The target is the virion morphogenesis protein from Gammaproteobacteria: MSGALIELDRADWARFQRILDRLIDAKPRDLLEQLVGGVEGQTRERIAHTKESPTGGPWPQWSGRYARTRHRGQALLQSEGDLVDSITGEVESDRAEVGSNLVYAATHQFGDADRNIPARPYLGLSAENVDALESLTEHWAEALIHGS

The starting design is a 75-residue minibinder: MRRRRNWPSIEINGNKMLLREAHKILKRYFRRLRRAVRKFGDEELEELVDEMEEEFEERYSEAMERAERRIRRRR

Backbone model:
């Protein structure tokens, strides 16, 4: 008689049902606060240092010639310090958002063809950032599953 | 103050993320359990494991759909 098979019975079934109930009804505010912190940090790092889209393409560079023809649009991009400082998250019981309230935040993200401003996306999740969020979430899920 | 809805943001759905990771963990558990039960050769235990996994997948699918509906309604 195997010890592993002895452990599978109707009590294990009932325990499994309770695990499912906890996962389905979870209110992961504490998890969301941690995830928001991670996304905020990744986003600020992207704006301040890596300067690439979340999908890995580098942002358009300012050439001296291009910068001189785009002076007013360049003032928007020279406010990167303000954009970094504006990155914030809001956490609710079951969801959260990370972004910026600056007037020109959408223009930075999507560009503006009418003003010949190219997109310099800063919001989104790279594969590396997704891996970090999934790892943190996995640890939370393991705690819920085993804490019964 | 809430962020304006038309401004860009990253949205995080906590229930979907948690359910997705839990699904990975429990699928690994079912694989190990099924291997163990097959070595023992008890058909009744094999059927029980199949029933447990079928219910898990059904409830998981329903929970994911529910989590998705909640996000759509708040947009």
């Amino acid at each position: 008689m195997s010890g592993a098979l002895i452990e599978l019975d109707r009590a294990d079934w009932a325990r499994f049902q309770r695990i499912l109930d906890r996962l389905i009804d979870a209110k992961p505010r504490d998890l969301l606060e941690q995830l928001v912190g991670g996304v905020e940090g990744q986003t600020r790092e992207r704006i301040a240092h890596t300067k690439e889209s979340p999908t890995g393409g580098p942002w358009p560079q300012w050439s001296g010639r291009y910068a001189r023809t785009r002076h007013r649009g360049q003032a928007l991009l020279q406010s990167e310090g303000d954009l970094v400082d504006s990155i914030t998250g809001e956490v609710e019981s079951d969801r959260a958002e990370v972004g910026s309230n600056l007037v020109y935040a959408a223009t930075h993200q999507f560009g503006d063809a009418d003003r010949n401003i190219p997109a310099r996306p800063y919001l989104g999740l790279s594969a590396e950032n997704v891996d970090a969020l999934e790892s943190l979430t996995e640890h939370w899920a393991e705690a819920l599953i085993h804490g019964s | 103050m809430r962020r304006r809805r038309n401004w860009p943001s990253i949205e995080i759905n906590g229930n979907k993320m948690l359910l997705r990771e839990a699904h990975k963990i429990l699928k690994r558990y079912f694989r190990r359990l099924r291997r163990a039960v097959r070595k023992f050769g008890d058909e009744e235990l094999e059927e029980l494991v199949d029933e447990m996994e079928e219910e898990f997948e059904e409830r998981y699918s329903e929970a994911m759909e529910r989590a998705e509906r909640r996000i759509r309604r708040r947009r």

The site combines a strand edge with a largely hydrophobic helical surface. The binder's short strand pairs with target A96 and V98. Its first helix lies against the target helix running from L133 to I145, and its second covers target W13, F16, L20 and I24.

All structures here are models, and computation, not experiment, decides whether a mutation strengthens binding, weakens it or leaves it alone. Each step mutates the parent sequence, the best binder so far, and only a variant that ranks higher replaces it.

Step 1 is P8L+I10Q+A22Q. Binder P8 rests against target A105, A106 and F110, I10 against target V39 and L125, and A22 against target L23. The variant ranks far lower. Binder L8 and Q22 add hydrogen bonds to the backbone of target S100 and L23, but the pose shifts and binder G14 loses its backbone bond to target D94. The local contacts alone do not explain so large a loss.

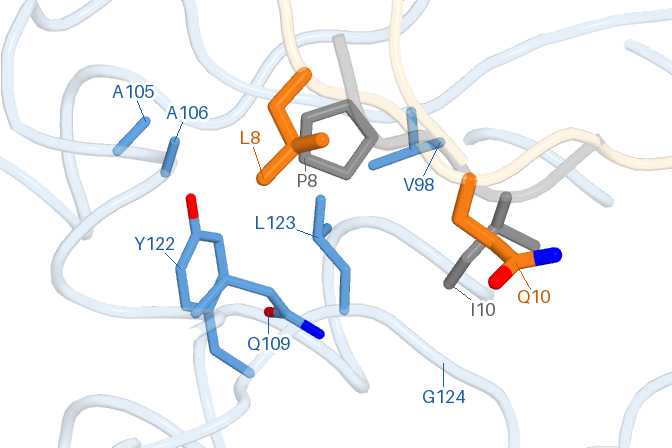
P8L and I10Q near target V98, A106 and L123, with old side chains gray, new ones orange and target residues blue. These views use one predicted model apiece and draw its polar contacts as dashes; some don't hold up in repeat predictions, and the text doesn't count them.

Step 2 makes W7I+R28H+M52L. Binder W7 touches target V103 and A106, R28 forms a salt bridge with target E138, and M52 spans target W13 and F16. The change is predicted to be harmful. Binder I7 only grazes the target, H28 has no lasting partner, and L52 keeps only target W13. Reduced packing and the missing ion pair may both contribute.

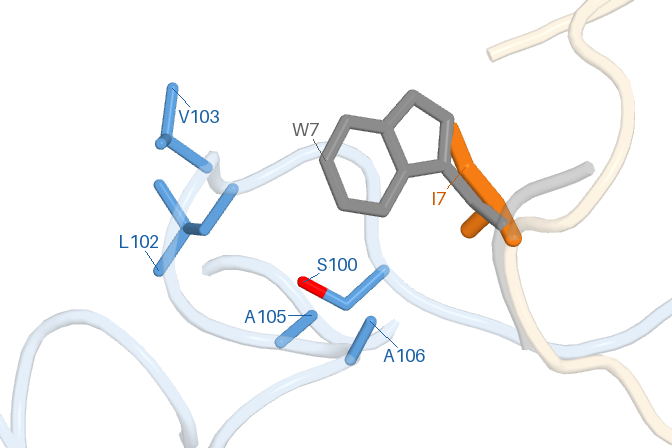
W7I beside target S100, V103 and A106.

In step 3, R3L+F30W+E55I, binder R3 starts against target G99 and F30 against target F16, while E55 touches target W13 and hydrogen-bonds to Q17. This variant comes out behind in the prediction. Binder L3 spreads across the target's strands, but W30 and I55 make no stable contact, so losses on the helical side apparently outweigh the new packing.

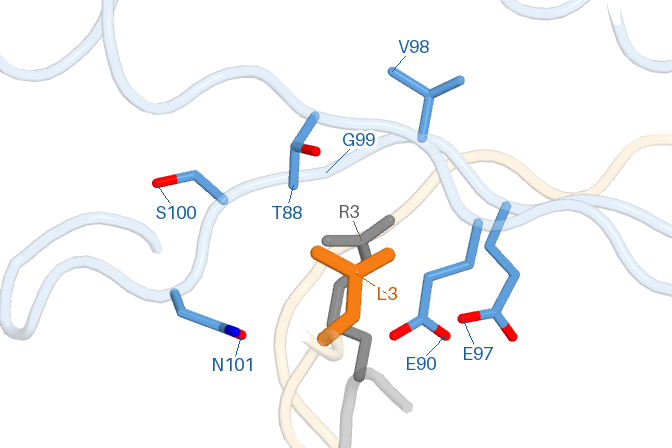
R3L with target T88, E90 and E97 through N101.

Step 4 combines I10Q+A22Q+Y29D. Binder I10 and A22 make the nonpolar contacts described above, while Y29, on the first helix, has no steady partner. The variant ranks higher and becomes the parent sequence. Binder Q10 and Q22 hydrogen-bond to the backbone of target G124 and L23, Q22 also reaches target I145, and D29 bonds to target H146. These directional bonds plausibly help fix the pose. Both glutamines also appear in step 1, so their value seems to depend on the accompanying mutations.

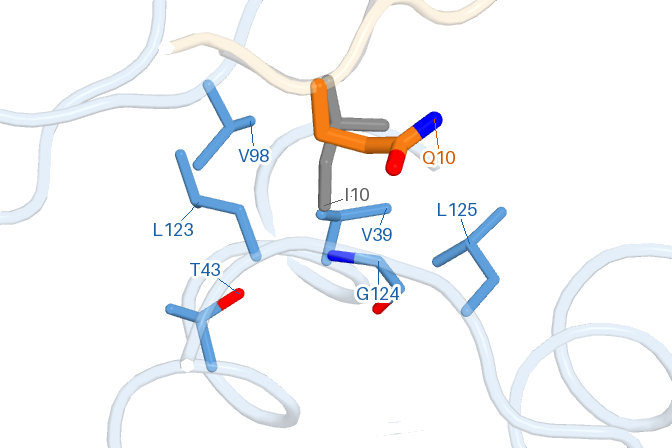
I10Q among target V39, V98, G124 and L125.

Step 5 is R2Q+N13M+R74E. Binder R2 and N13 merely brush the target, and R74 lies against the like-charged target R95. A large predicted loss follows. Binder Q2 and M13 stay peripheral, while E74 pairs with target R95 but also approaches target E92 and D94. The charge reversal may trade one repulsion for another, though that hardly accounts for the size of the drop.

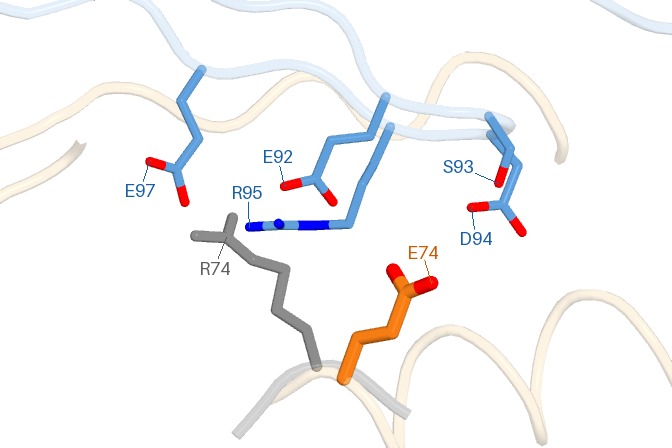
R74E near target E92, D94 and R95.

Step 6 introduces E21A+I25L+E44L. Binder E21 sits on target T137 and E138, I25 on target A141, E142 and I145, and E44 grazes target I6. The variant ranks far lower, and no reliable pose emerges. Disturbed packing along the first helix is a possible cause.

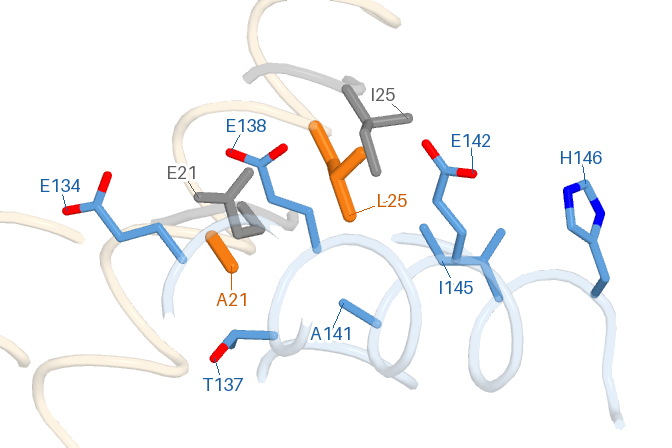
I25L and E21A along target T137, E138, A141 and I145.

Step 7 makes R28Q+E55V+R59E. Binder R28 skims target E142, E55 engages target W13, F16 and Q17, and R59 touches target L20 and pairs with D21. The modelled interaction gets much weaker. None of the new residues holds a contact. Valine cannot make glutamate's side-chain hydrogen bond, and an acid at binder position 59 is probably repelled by target D21.

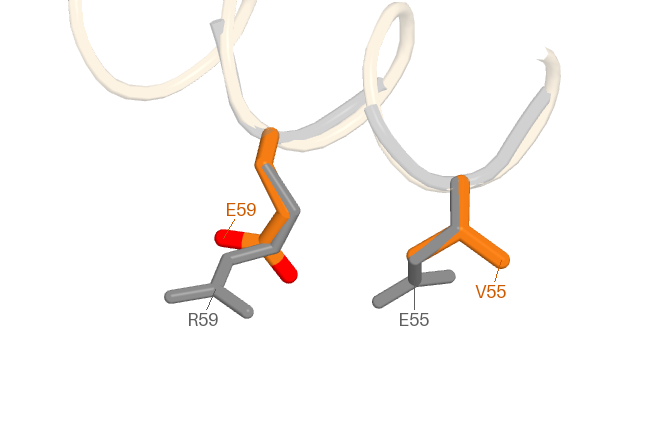
E55V and R59E, with the old binder overlaid on the new pose.

In step 8, L18F+Q22R+R74Q, binder L18 begins among target L31, T137 and A141, Q22 bonds to target L23, and R74 touches target R95. The result falls far behind in the prediction, with no trustworthy placement of the binder. Larger side chains at positions 18 and 22 may crowd the first helix off its site.

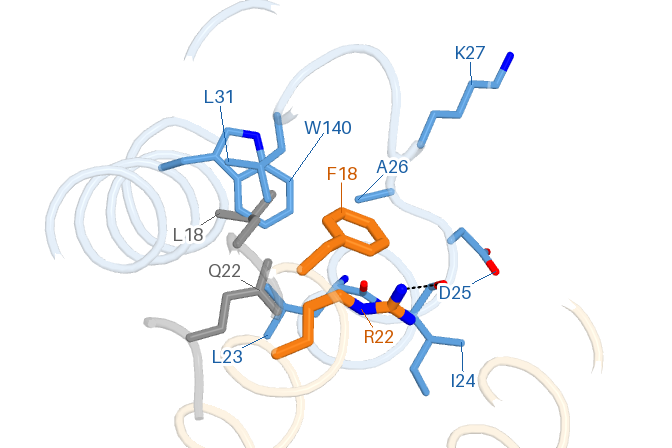
L18F and Q22R near target L23, A26, L31 and W140.

Step 9 is Q10I+Q22L+L26F. The two binder glutamines bond to the target backbone, and L26 touches target I145. The set is predicted to be very harmful. Binder F26 gains packing against target F16, L20 and L23, but the glutamines' side-chain bonds vanish, as does the bond from binder D29 to target H146. Extra hydrophobic contact seems a poor substitute for these polar links.

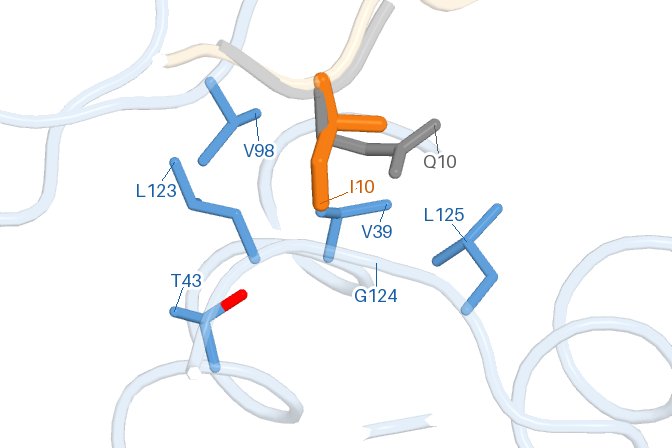
Q10I beside target V98, L123, G124 and L125.

Step 10 alters the second helix with L45G+M52I+E55L. Binder L45 has no regular partner, M52 and E55 both cover target W13 and F16, and E55 bonds to target Q17. The predicted loss is large. Binder I52 now touches target L8, L55 keeps only target W13, and Q22 loses its hydrogen bond. Besides these altered contacts, glycine may loosen the helix itself.

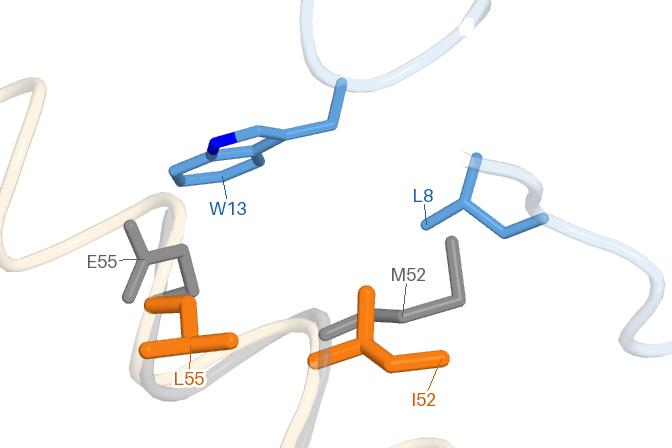
E55L and M52I near target L8 and W13, with the old binder overlaid on the new pose.

Step 11 combines P8L+S9A+N15K. Binder P8 occupies the patch around target A106 and F110, S9 touches target E97, and N15 lightly meets target I24, A26, P28 and D94. The modelled interaction gets stronger, and this variant becomes the parent sequence. Binder L8 keeps the patch and forms a backbone bond with target S100, consistent with leucine having the amide hydrogen that proline lacks. Binder A9 stays on target E97, while K15 bonds to the backbone of target I24, A26 and D94. Extended strand pairing and loop anchoring may act together, since P8L also belongs to the losing set of step 1.

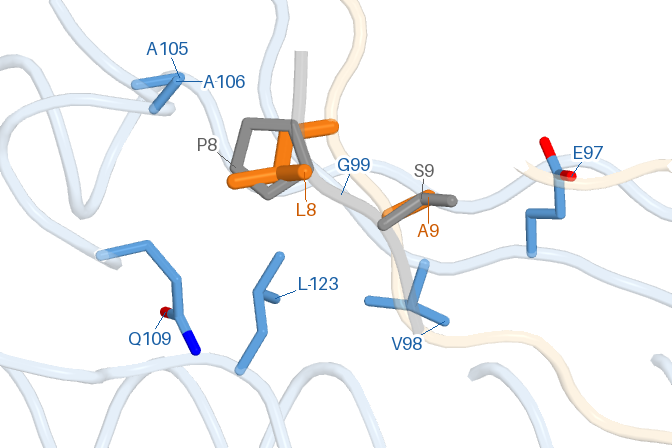
P8L and S9A with target E97, A105, A106 and Q109.

Step 12 makes K15E+E44M+R70N. Binder K15 links target loops, E44 brushes target L5, and R70 rests on target R95. The variant ranks far lower and cannot be placed with confidence. Unlike lysine, a glutamate side chain cannot donate hydrogen bonds to backbone carbonyls, and it may also repel target D94.

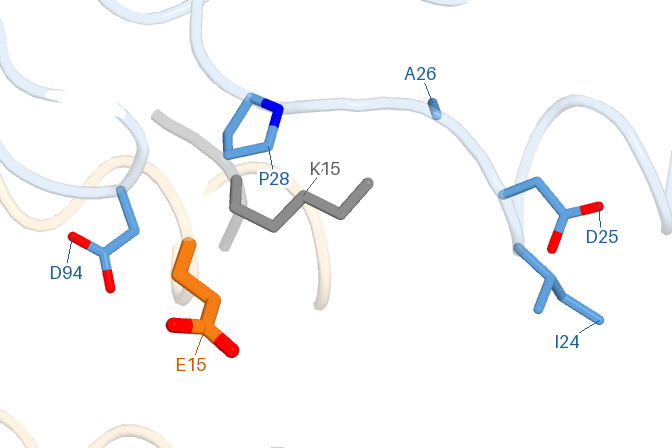
K15E near target I24, A26, P28 and D94.

Step 13 is Q22T+Y60S+R69I. Binder Q22 bonds to target L23, Y60 leans on target I24, and R69 grazes target R95. The prediction puts this variant far behind. Binder T22 still packs but lacks the hydrogen bond, S60 scarcely reaches target I24, and I69 has no stable partner. Shorter reach at positions 22 and 60 is a likely contributor.

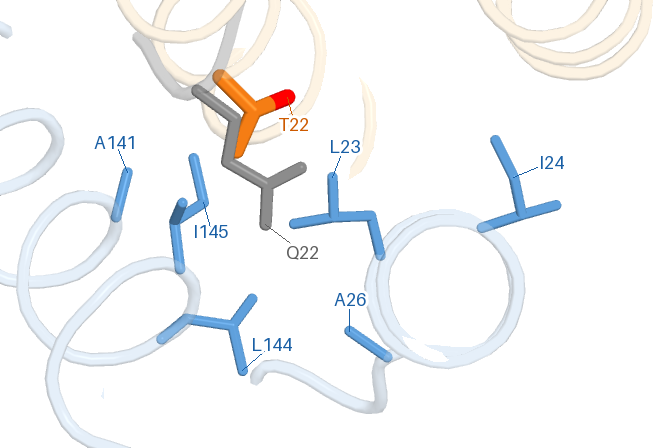
Q22T among target L23, A141 and I145.

Step 14 introduces E11L+E21K+Q22K. Binder E11 pairs with target R95 beside E97, E21 lies close to the acidic target E134 and E138, and Q22 bonds to target L23. A large predicted loss results, with no dependable pose. Lysine at position 21 looks complementary to the nearby acids, but any benefit may be swamped by the other mutations.

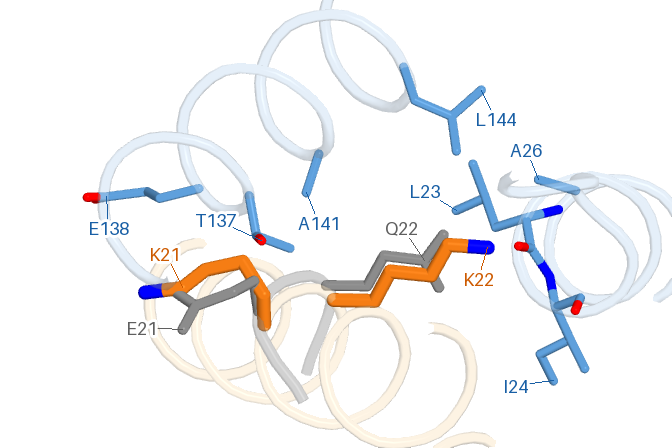
E21K and Q22K near target L23, T137 and E138, with the variant overlaid on the earlier pose.

In step 15, W7L+I25K+R70E, binder W7 starts across target T88 and V98 through N101, hydrogen-bonding to E97 and N101. Binder I25 touches target A141 and I145, and R70 target R95. The variant ranks far lower, and its pose is uncertain. Removing a broad aromatic surface and putting a charge into nonpolar packing could each be costly.

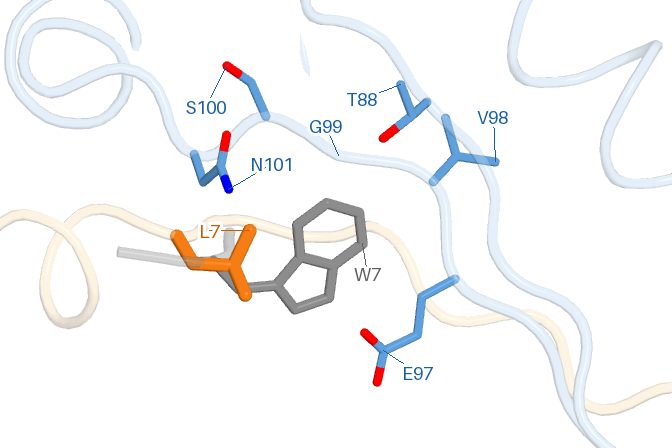
W7L over target T88 and E97 through N101.

Step 16 makes R5S+E51N+R59Q. Binder R5 and E51 skim target N101 and W13, while R59 bonds to target Q17, pairs with D21 and touches L20 and I24. The change is predicted to be harmless but brings no clear gain, so the parent sequence stays. Binder S5 has no steady contact, N51 settles on target W13, and Q59 retains only target L20. The arginine's polar contacts appear dispensable in this combination.

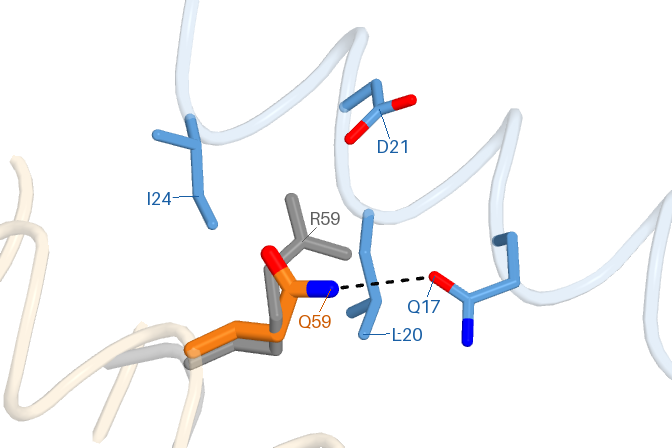
R59Q beside target Q17, L20, D21 and I24.

Step 17 is L18F+E21R+A67N. Binder L18 touches target L31 and A141, E21 touches target T137 and E138, and the backbone of A67 bonds to target R95. The variant comes out far behind in the prediction, without a reliable pose. As in step 8, phenylalanine may be too bulky, though its effect is not isolated.

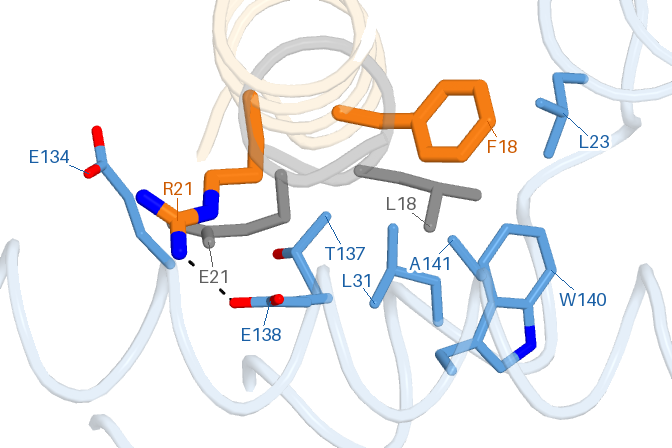
L18F and E21R near target L31, E134, E138 and A141.

Step 18 combines L19I+E68I+R70Q. Binder L19 rests on target I24, while E68 grazes target R95 and R70 lies against it. These mutations are predicted to be very harmful. No convincing pose remains, and the modest contacts involved do not explain why.

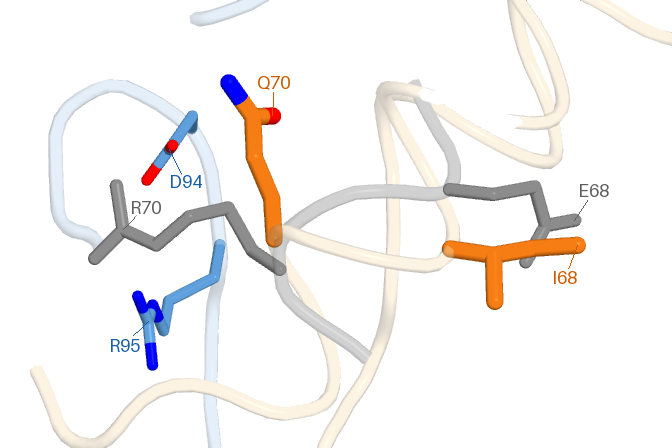
R70Q and E68I beside target D94 and R95.

Step 19 makes R3K+E21L+D29N. Binder R3 brushes target N101, E21 sits on target T137 and E138, and D29 bonds to target H146. The predicted loss is large, and the binder's placement is unresolved. One or both acids may help position the first helix.

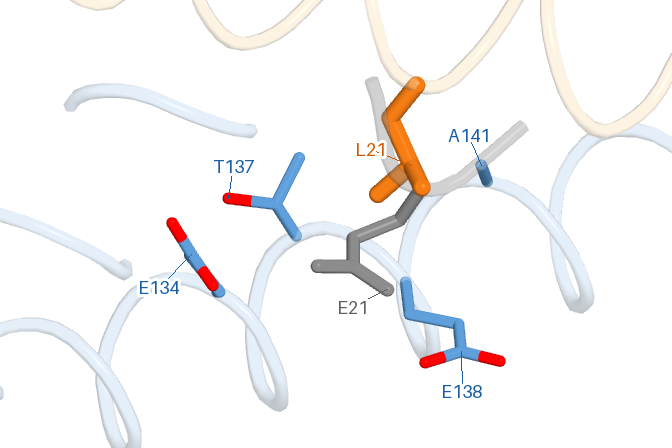
E21L near target E134, T137, E138 and A141.

The best design comes from step 11, carries P8L+S9A+I10Q+N15K+A22Q+Y29D, and ranks far above the start with a confidently predicted interface: MRRRRNWLAQEINGKKMLLREQHKILKRDFRRLRRAVRKFGDEELEELVDEMEEEFEERYSEAMERAERRIRRRR

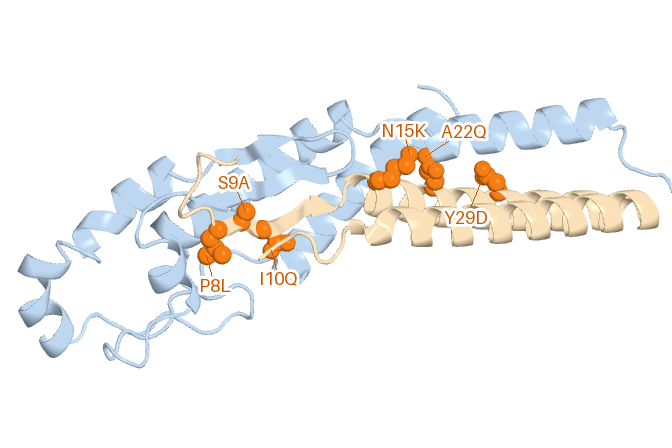
The final complex, with the target pale blue, the binder pale orange and side chains that differ from the start as orange spheres.

The predictions favor a binder that pairs its backbone with target S100, V98, A96 and D94. Around that strand they favor aromatic W7, aliphatic L8 on the patch at target A106, and I12 against target L35 and V39. They also favor long polar side chains, binder Q10, K15 and Q22, the latter two donating hydrogen bonds to the target backbone, along with D29 facing target H146. Binder L18, I25 and M52 supply closely fitted nonpolar packing, and E55 both covers target W13 and F16 and bonds to Q17.

Because mutations always come in groups, these preferences are inferences. The predictions disfavor extra bulk at binder position 18, replacement of Q22, and hydrophobic residues at 55. Every variant that replaces binder E21 or R70 lacks a reliable pose, so both are best retained, even though E21 sits among like charges. Binder R59, by contrast, can give way to glutamine and lose its salt bridge with little predicted effect.